# Mutating a minibinder against a plasmid stabilization system protein

The target is a plasmid stabilization system protein from Ferrimicrobium.

Target sequence: MKQRVQPARYRVLAHPAIADDLAMLAGYGPQAVIAARKVLDDLAYARVTGKLLGSRYVTGDLTGYASVKFDVPGSPTRRFRLVYGDIDNETRGVLAIGVRDEHAIYRLALERLQTSNESSTADEF

Starting binder: MSEYDKFAREISELAEKAVKEGKGDEVLAEIEEKTRPYEEERKDPSEEVFALYALRDLIRIKLKQQQ

This is the structural model for those sequences.
Amino acid sequence: MKQRVQPARYRVLAHPAIADDLAMLAGYGPQAVIAARKVLDDLAYARVTGKLLGSRYVTGDLTGYASVKFDVPGSPTRRFRLVYGDIDNETRGVLAIGVRDEHAIYRLALERLQTSNESSTADEF
Amino acid sequence: MSEYDKFAREISELAEKAVKEGKGDEVLAEIEEKTRPYEEERKDPSEEVFALYALRDLIRIKLKQQQ
């Protein structure tokens, strides 16, 4: 049986502000940026599935989105999250990446949802 | 120092050197050329390709921070 290289299960697209999120993650060291890159690859190959989000009084309605918890060597006490949603059966859209201090990452994700009704460009990772 | 920390430090130093020498855009273009086949076929990155993506991201961040 021949081994075959399989294409990614999902195309992963990023909200335009993800570049800013990665720049902020660099403040925790290059380790944080590299850890986020690994999560993006794991999303593309379906090696990770986030925890479904819902509607919460504190953070608002993120129904249809999911959160991936990831750890960063060098920041062991910090909780990092990536928020994404399935745009269609073959595409995942990354909405926010950051630290989960209190509920900050989920409030940021909601803010971006509320402003994404306007046209925007998205980059594939 | 862990293997992950050594990898992260090495990639960060390469990114910093490229930007300090004014070669950030040149290296980004080289990375794009080397990664194009993997992106077109959407292959799972090898360790080498992953390192190129990590380097690309860190160069982009450092160039953004210069502005």
């Amino acid at each position: 049986m021949k081994q075959r290289v399989q294409p990614a299960r999902y195309r992963v697209l990023a909200h335009p502000a993800i570049a800013d999120d990665l720049a902020m993650l660099a403040g925790y060291g290059p380790q944080a940026v590299i850890a986020a890159r690994k999560v993006l690859d794991d999303l593309a190959y379906a090696r990770v599935t986030g925890k479904l989000l819902g509607s919460r009084y504190v953070t608002g309605d993120l129904t249809g989105y999911a959160s991936v918890k990831f750890d960063v060597p060098g920041s062991p006490t910090r909780r990092f999250r990536l928020v994404y949603g399935d745009i269609d059966n073959e595409t995942r859209g990354v909405l926010a990446i950051g630290v989960r201090d209190e509920h900050a990452i989920y409030r940021l994700a909601l803010e971006r949802l509320q402003t994404s009704n306007e046209s925007s460009t998205a980059d594939e990772f | 120092m862990s293997e992950y920390d050594k990898f992260a430090r090495e990639i960060s130093e390469l990114a910093e050197k490229a930007v300090k020498e004014g070669k950030g855009d040149e290296v980004l273009a080289e990375i794009e050329e080397k990664t194009r086949p993997y992106e077109e076929e959407r292959k799972d990155p090898s360790e080498e390709v992953f390192a190129l993506y990590a380097l690309r991201d860190l160069i982009r961040i450092k160039l953004k921070q210069q502005q």

Every structure and every effect on binding described here is a computed prediction, not a measurement.

## 1. Y53→Q

The binder's Y53, in helix 3, rests against target R37. Would Y53→Q strengthen the predicted grip? No, it stays roughly where it was. Glutamine also lies against R37, so the ring seems dispensable. The starting binder remains the template, the best design so far, on which each candidate is built.

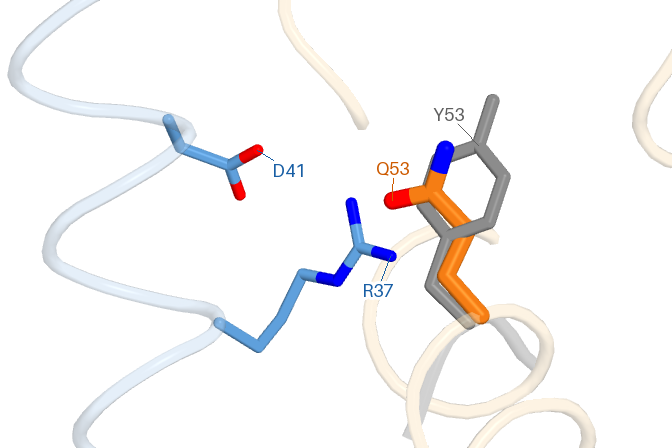
Y53→Q beside target R37 and D41, with the old side chain gray, the new one orange and target residues blue. These views use one predicted model apiece and draw its polar contacts as dashes; a bond that most other predictions lack is treated as absent in the text.

## 2. K43→F

In the binder's loop, K43 touches target V5 and hydrogen-bonds through its backbone to target Y45. With K43→F, would the modelled binder hold on more firmly? No, about as firmly as before. Phenylalanine keeps both interactions, neither of which needs a charge. The template keeps K43.

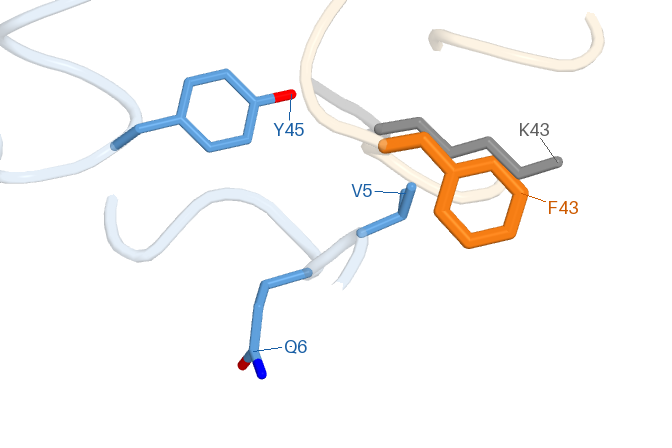
K43→F with target V5, Q6 and Y45.

## 3. F7→L

F7, in binder helix 1, leans on target I34. Judge F7→L: does predicted binding drop? Yes, sharply. Leucine finds no lasting contact, and the hydrogen bond from binder D5 to target Q31 also disappears. Though hydrophobic, leucine is probably too short to reach I34. F7 stays.

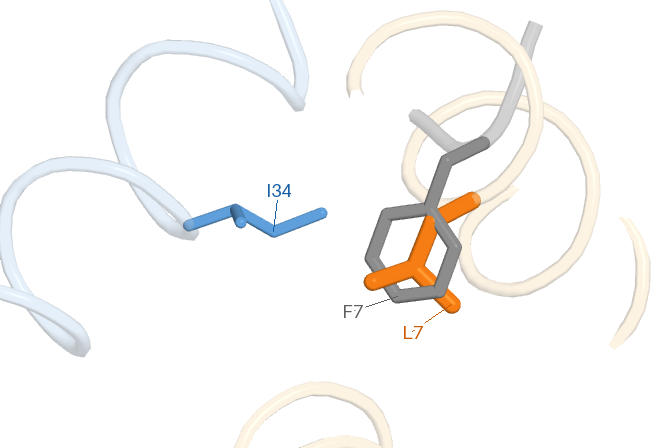
F7→L next to target I34.

## 4. Y4→K + D44→Q

Binder Y4 lies against target Q31, I34 and P73 and hydrogen-bonds to the backbone of Q31 and A35. Binder D44 contacts target Y45 and forms a salt bridge with target R47. How does Y4→K + D44→Q look for binding? Poor: it is predicted to deteriorate greatly.

K4 makes no stable contact, while Q44 keeps Y45 and hydrogen-bonds to R47. A charged lysine may suit the nonpolar surface at I34 badly, but the mutations are not separated. Neither is kept.

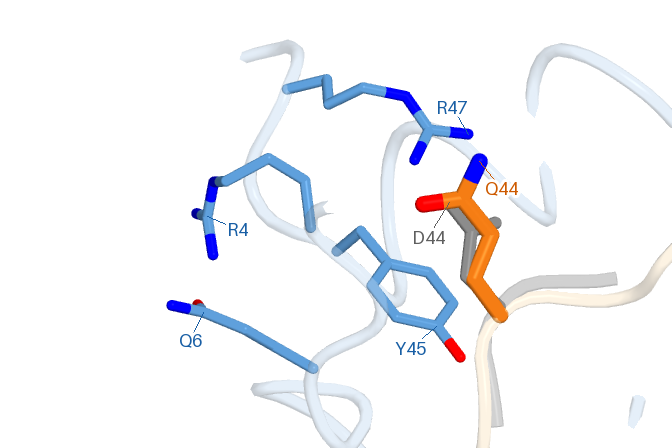
D44→Q among target R4, Q6, Y45 and R47.

## 5. D44→P + P45→Q

Binder D44 engages target Y45 and R47, and its neighbor P45 touches target D41. Would D44→P + P45→Q strengthen the predicted grip? Yes, it strengthens it.

P44 settles against target V5, Q6 and P7, while Q45 takes over the packing and backbone hydrogen bond with target Y45. Binder R42 loses its hold on target A8, R11 and Y45. Moving the rigid proline may fit the loop better to the target's N-terminal stretch, though the credit belongs to the pair. This candidate becomes the template.

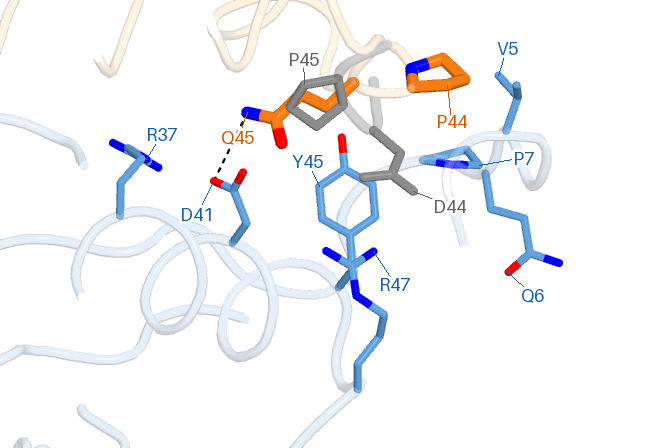
D44→P + P45→Q with target V5, Q6, P7, R37, D41, Y45 and R47.

## 6. F50→M + I61→V

In binder helix 3, F50 sits against target I34, R37, K38 and D41, and I61 against target L22, A23, A26 and V33. With F50→M + I61→V, would the modelled binder hold on more firmly? No, far less firmly. It can no longer be placed reliably on the target. Losing a flat ring and shortening a hydrophobic side chain could each undermine the packing. The template stands.

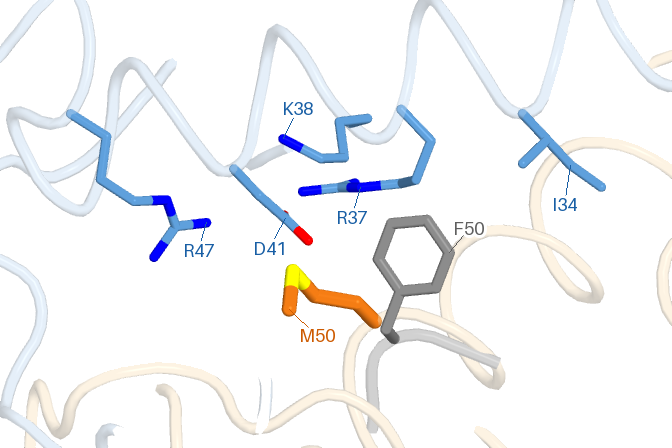
F50→M, overlaid on the template's pose, with target I34, R37, K38, D41 and R47.

## 7. K64→R

Binder K64 lies against target D20 and forms a salt bridge with it. Judge K64→R: does predicted binding drop? No, it holds steady. Arginine preserves the bridge and rests on target A19, suggesting that either positive side chain serves. The template retains lysine.

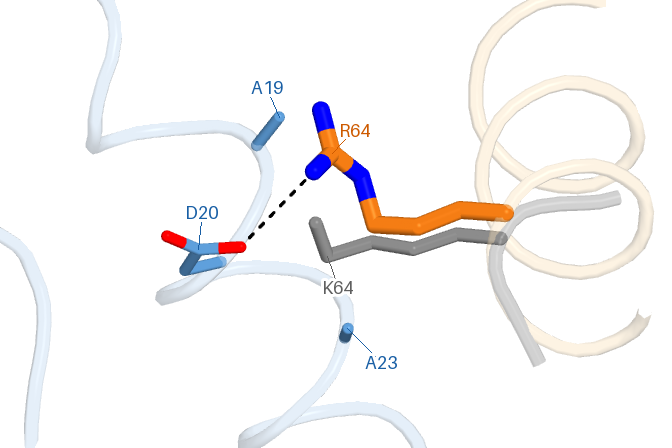
K64→R near target A19, D20 and A23.

## 8. S12→Y

The small S12 in binder helix 1 touches target P30. How does S12→Y look for binding? Poor, with a large predicted loss. Tyrosine still touches P30, so the contacts do not explain the result; the ring may simply be too bulky here. Serine stays.

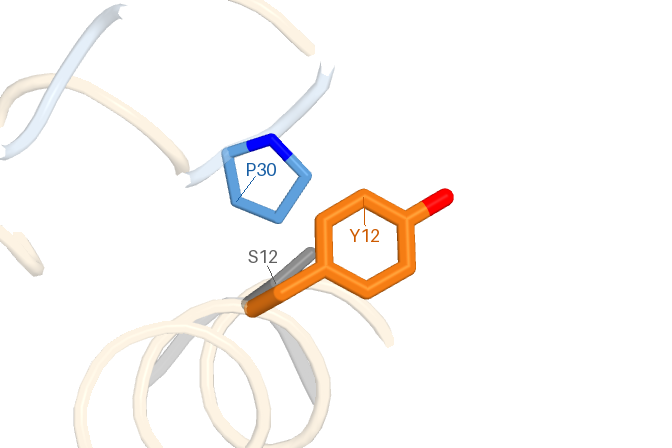
S12→Y beside target P30.

## 9. R42→I + I61→R

Binder R42 now only grazes the target from P7 to R11, while binder I61 fills the patch at target L22, A23, A26 and V33. Would R42→I + I61→R strengthen the predicted grip? No, it weakens it severely, and no dependable binding position emerges. Forcing a charge onto that hydrophobic patch is a plausible cause, although R42→I may contribute. Both are discarded.

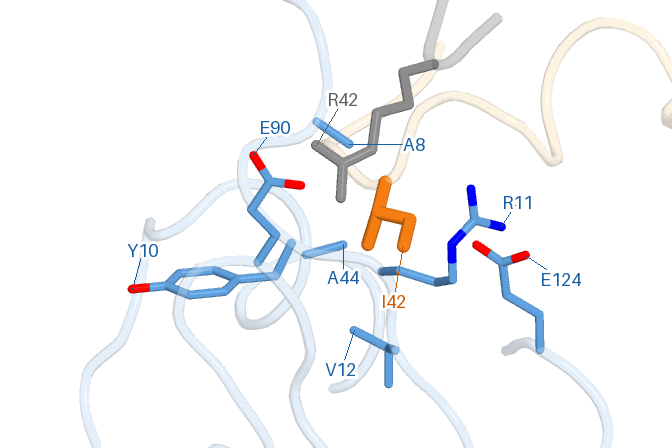
R42→I, overlaid on the template's pose, with target A8, Y10, R11, V12, A44, E90 and E124.

## 10. A8→S + R42→M

Binder A8 nestles against target P30 and Q31, and binder R42 skims target P7 to R11. With A8→S + R42→M, would the modelled binder hold on more firmly? No, less firmly.

S8 keeps alanine's contacts, and M42 gains packing on target Y10 and R11 and a backbone hydrogen bond with target A8. These contacts do not account for the decline. Serine's weaker preference for helices might matter, but neither mutation is isolated. The template is unchanged.

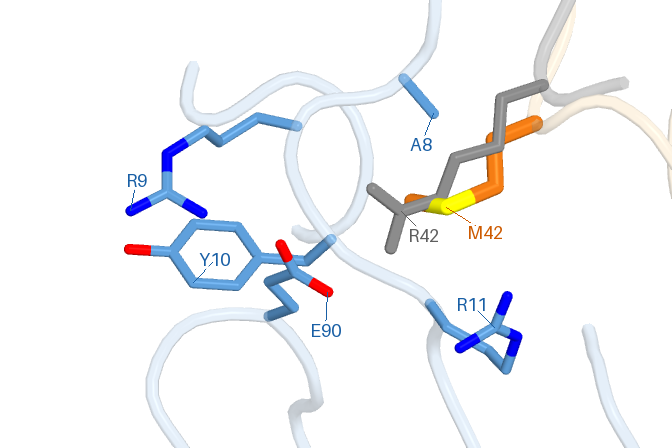
R42→M with target A8, R9, Y10, R11 and E90.

## 11. Y4→M

Binder Y4 covers target Q31, I34 and P73 and hydrogen-bonds to the target backbone. Judge Y4→M: does predicted binding drop? No, it holds steady.

Methionine keeps only I34, and binder D5 loses its bond to Q31. Meanwhile binder A8 reaches I34 and binder D57 reaches target L22. Set beside the lysine in candidate 4, this suggests that nonpolar cover for I34 matters more than the hydrogen bonds. The template keeps Y4.

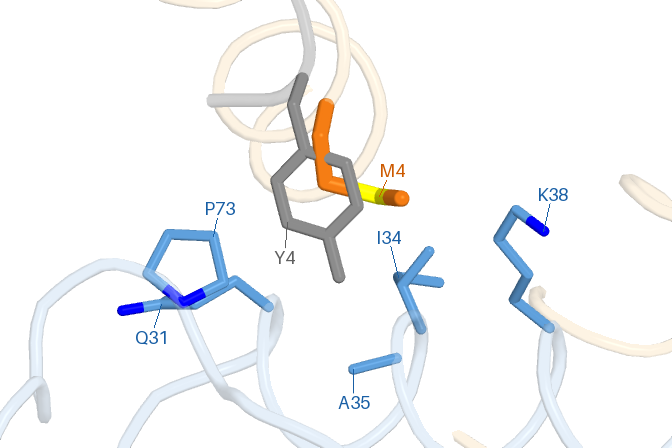
Y4→M among target Q31, I34, A35, K38 and P73.

## 12. Y53→K

Binder Y53 rests on target R37, with target D41 nearby. How does Y53→K look for binding? Promising: it is predicted to improve.

Lysine still lies along R37, despite their like charges, and adds a salt bridge with D41. Binder Y4 also gains target V72, and binder R42 regains its backbone bond with target A8. Since neutral glutamine brought no predicted gain here, the charge pairing is the likely benefit. This is the new template.

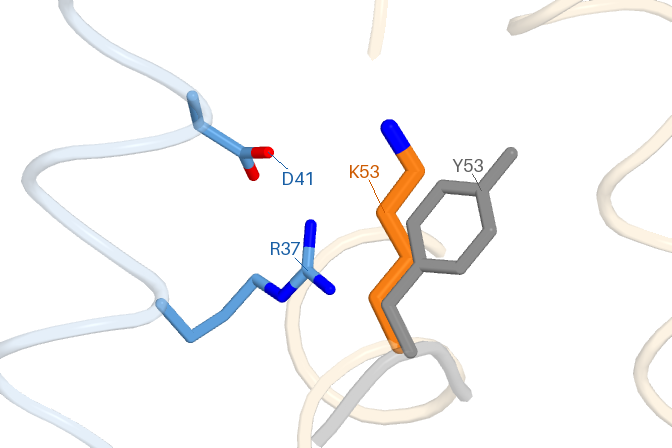
Y53→K with target R37 and D41.

## 13. E40→K + A54→G

Binder E40, in helix 2, only brushes target R11, and A54, in helix 3, only brushes target I34 and R37. Would E40→K + A54→G strengthen the predicted grip? No, it weakens it greatly.

The binder adopts a different pose, with K40 making no lasting contact and G54 grazing target H15 and P16. Glycine may loosen the helix, or lysine may be repelled by R11. Neither is carried forward.

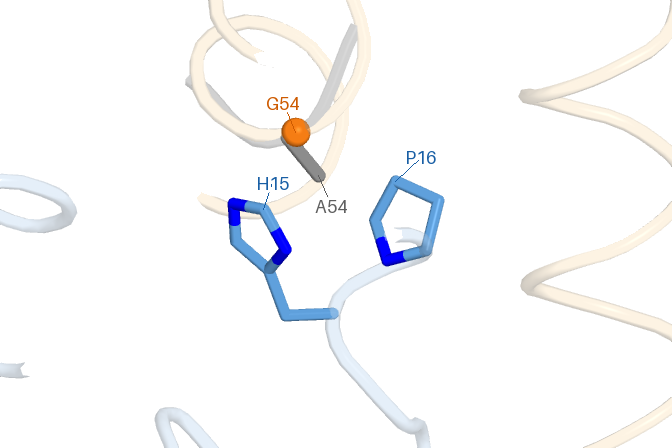
A54→G near target H15 and P16, with the template overlaid on the candidate's pose.

## 14. A54→Y + I61→V

Binder A54 sits just off target I34 and R37, and binder I61 spans target L22, A23, A26 and V33. With A54→Y + I61→V, would the modelled binder hold on more firmly? No, much less firmly.

Y54 presses against I34 and R37, but V61 no longer reaches A26, and binder K43 loses its bond to target Y45. Crowding at 54, a gap at 61, or both could be responsible. The template stands.

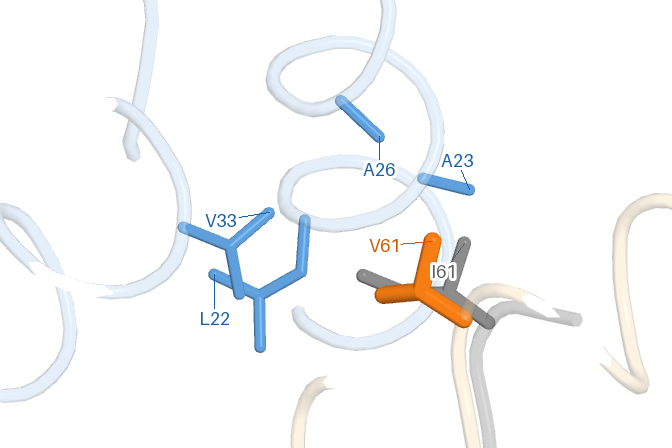
I61→V with target L22, A23, A26 and V33.

## 15. E40→Q

Binder E40 makes only a glancing contact with target R11. Judge E40→Q: does predicted binding drop? No, it holds steady. Glutamine has no stable partner on the target, so the negative charge apparently contributes little. E40 remains in the template.

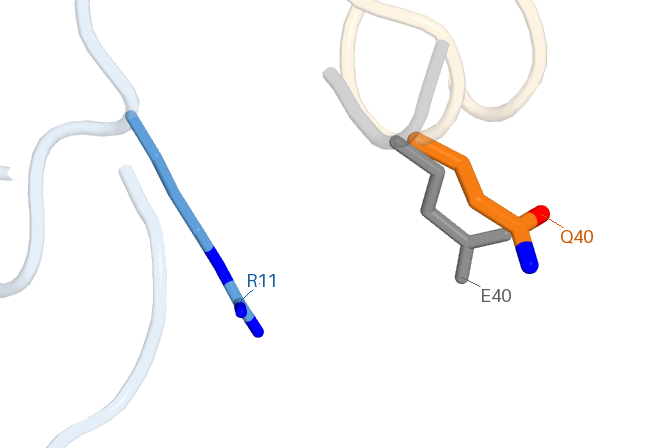
E40→Q near target R11.

## 16. K53→R

Binder K53 runs along target R37 and pairs with target D41. How does K53→R look for binding? Unremarkable, with the prediction essentially unchanged. Arginine reproduces both contacts, supporting the idea that a long, positive side chain is what counts. Lysine stays.

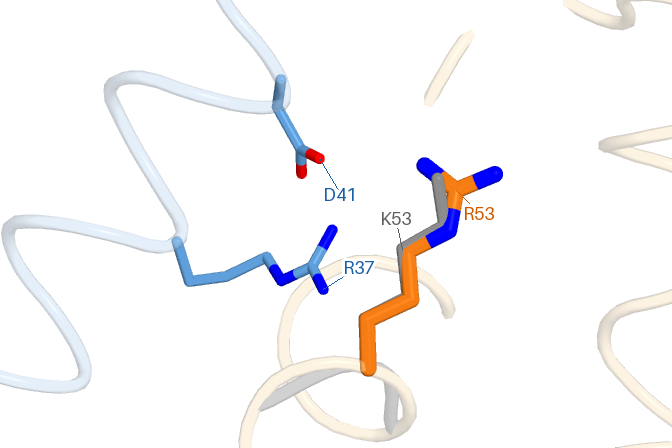
K53→R with target R37 and D41.

## 17. D5→E + F50→S

Binder D5 hydrogen-bonds to target Q31, and binder F50 lies across target I34, R37 and K38. Would D5→E + F50→S strengthen the predicted grip? No, it weakens it markedly.

E5 merely grazes target P73 and G74, and S50 barely reaches target D41. Candidate 11 lost the Q31 bond without predicted harm, making the missing ring the likelier cause, though it is not isolated here. Both mutations are dropped.

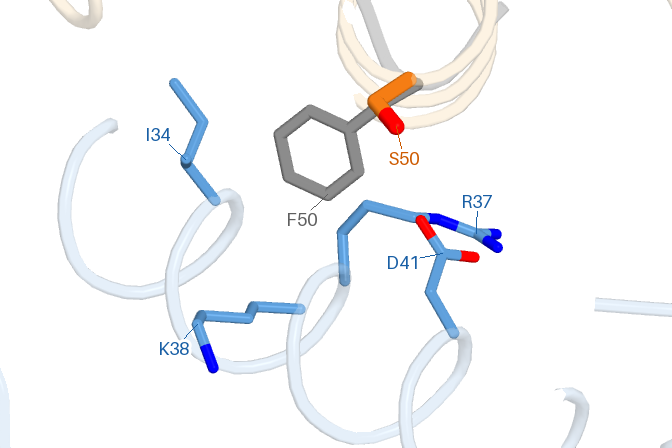
F50→S with target I34, R37, K38 and D41.

## 18. E40→Q + I61→L

Binder E40 sits at the fringe by target R11, while binder I61 occupies the patch around target L22 and V33. With E40→Q + I61→L, would the modelled binder hold on more firmly? No, far less firmly.

The pose changes, and neither new residue keeps a consistent contact. E40→Q alone made little difference, which points to I61→L. Leucine matches isoleucine in size but branches differently, so the patch probably selects for shape. The template is retained.

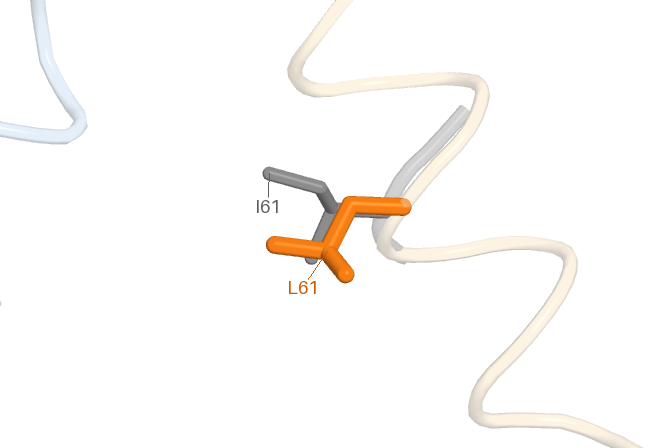
I61→L, with the template overlaid on the candidate's pose and no target residue near enough to draw.

## 19. F50→I

Binder F50 spreads its ring over target I34, R37 and K38. Judge F50→I: does predicted binding drop? Yes, steeply. Isoleucine only skims R37 and target D41, and contacts loosen as far away as binder Y4 and K64. A compact, branched side chain apparently cannot replace the broad ring. F50 stays.

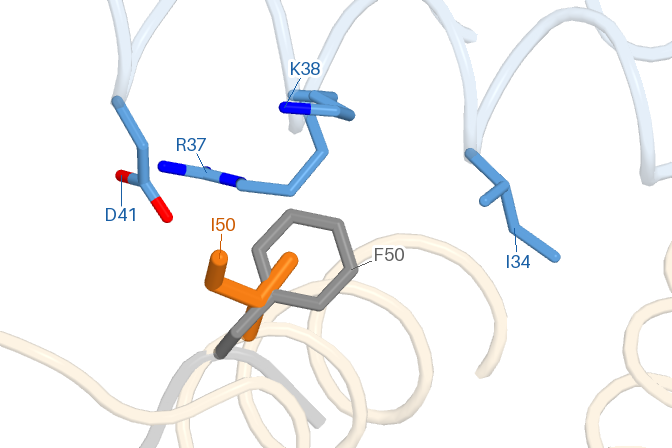
F50→I with target I34, R37, K38 and D41.

## The resulting design

The best design is candidate 12, carrying D44→P + P45→Q + Y53→K. It has a confidently modelled interface and is predicted to bind far better than the starting binder.

Final binder: MSEYDKFAREISELAEKAVKEGKGDEVLAEIEEKTRPYEEERKPQSEEVFALKALRDLIRIKLKQQQ

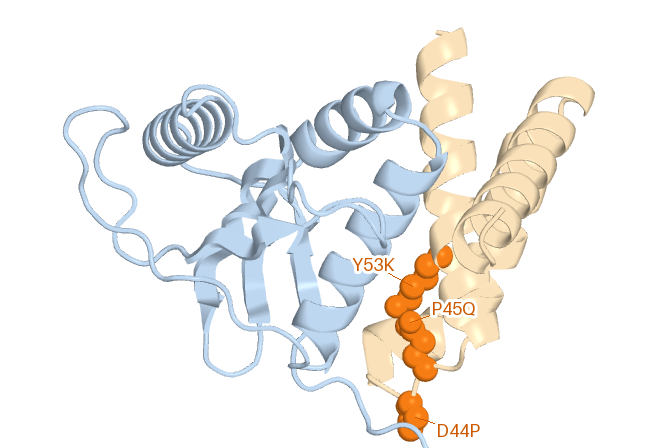
The final complex, with the target pale blue, the binder pale orange and side chains that differ from the start as orange spheres.

## What this target wants from a binder

The predictions favor well-fitted hydrophobic packing on the target's helices: phenylalanine at binder position 7 against I34, phenylalanine at 50 across I34, R37 and K38, and isoleucine at 61 on L22, A23, A26 and V33. Position 4 accepts tyrosine or methionine over I34.

Around that core, they favor lysine or arginine at binder 53 and 64, pairing with target D41 and D20 respectively. In the binder's loop, they favor P44 and Q45 together, meeting target V5 to P7 and Y45. Positions 40 and 43 tolerate glutamine and phenylalanine respectively.

They argue against shrinking the rings at 7 and 50, reshaping I61, or adding bulk at 12. Charges at 4 or 61, serine at 8, and glycine or tyrosine at 54 also look risky, though each appears only alongside another mutation.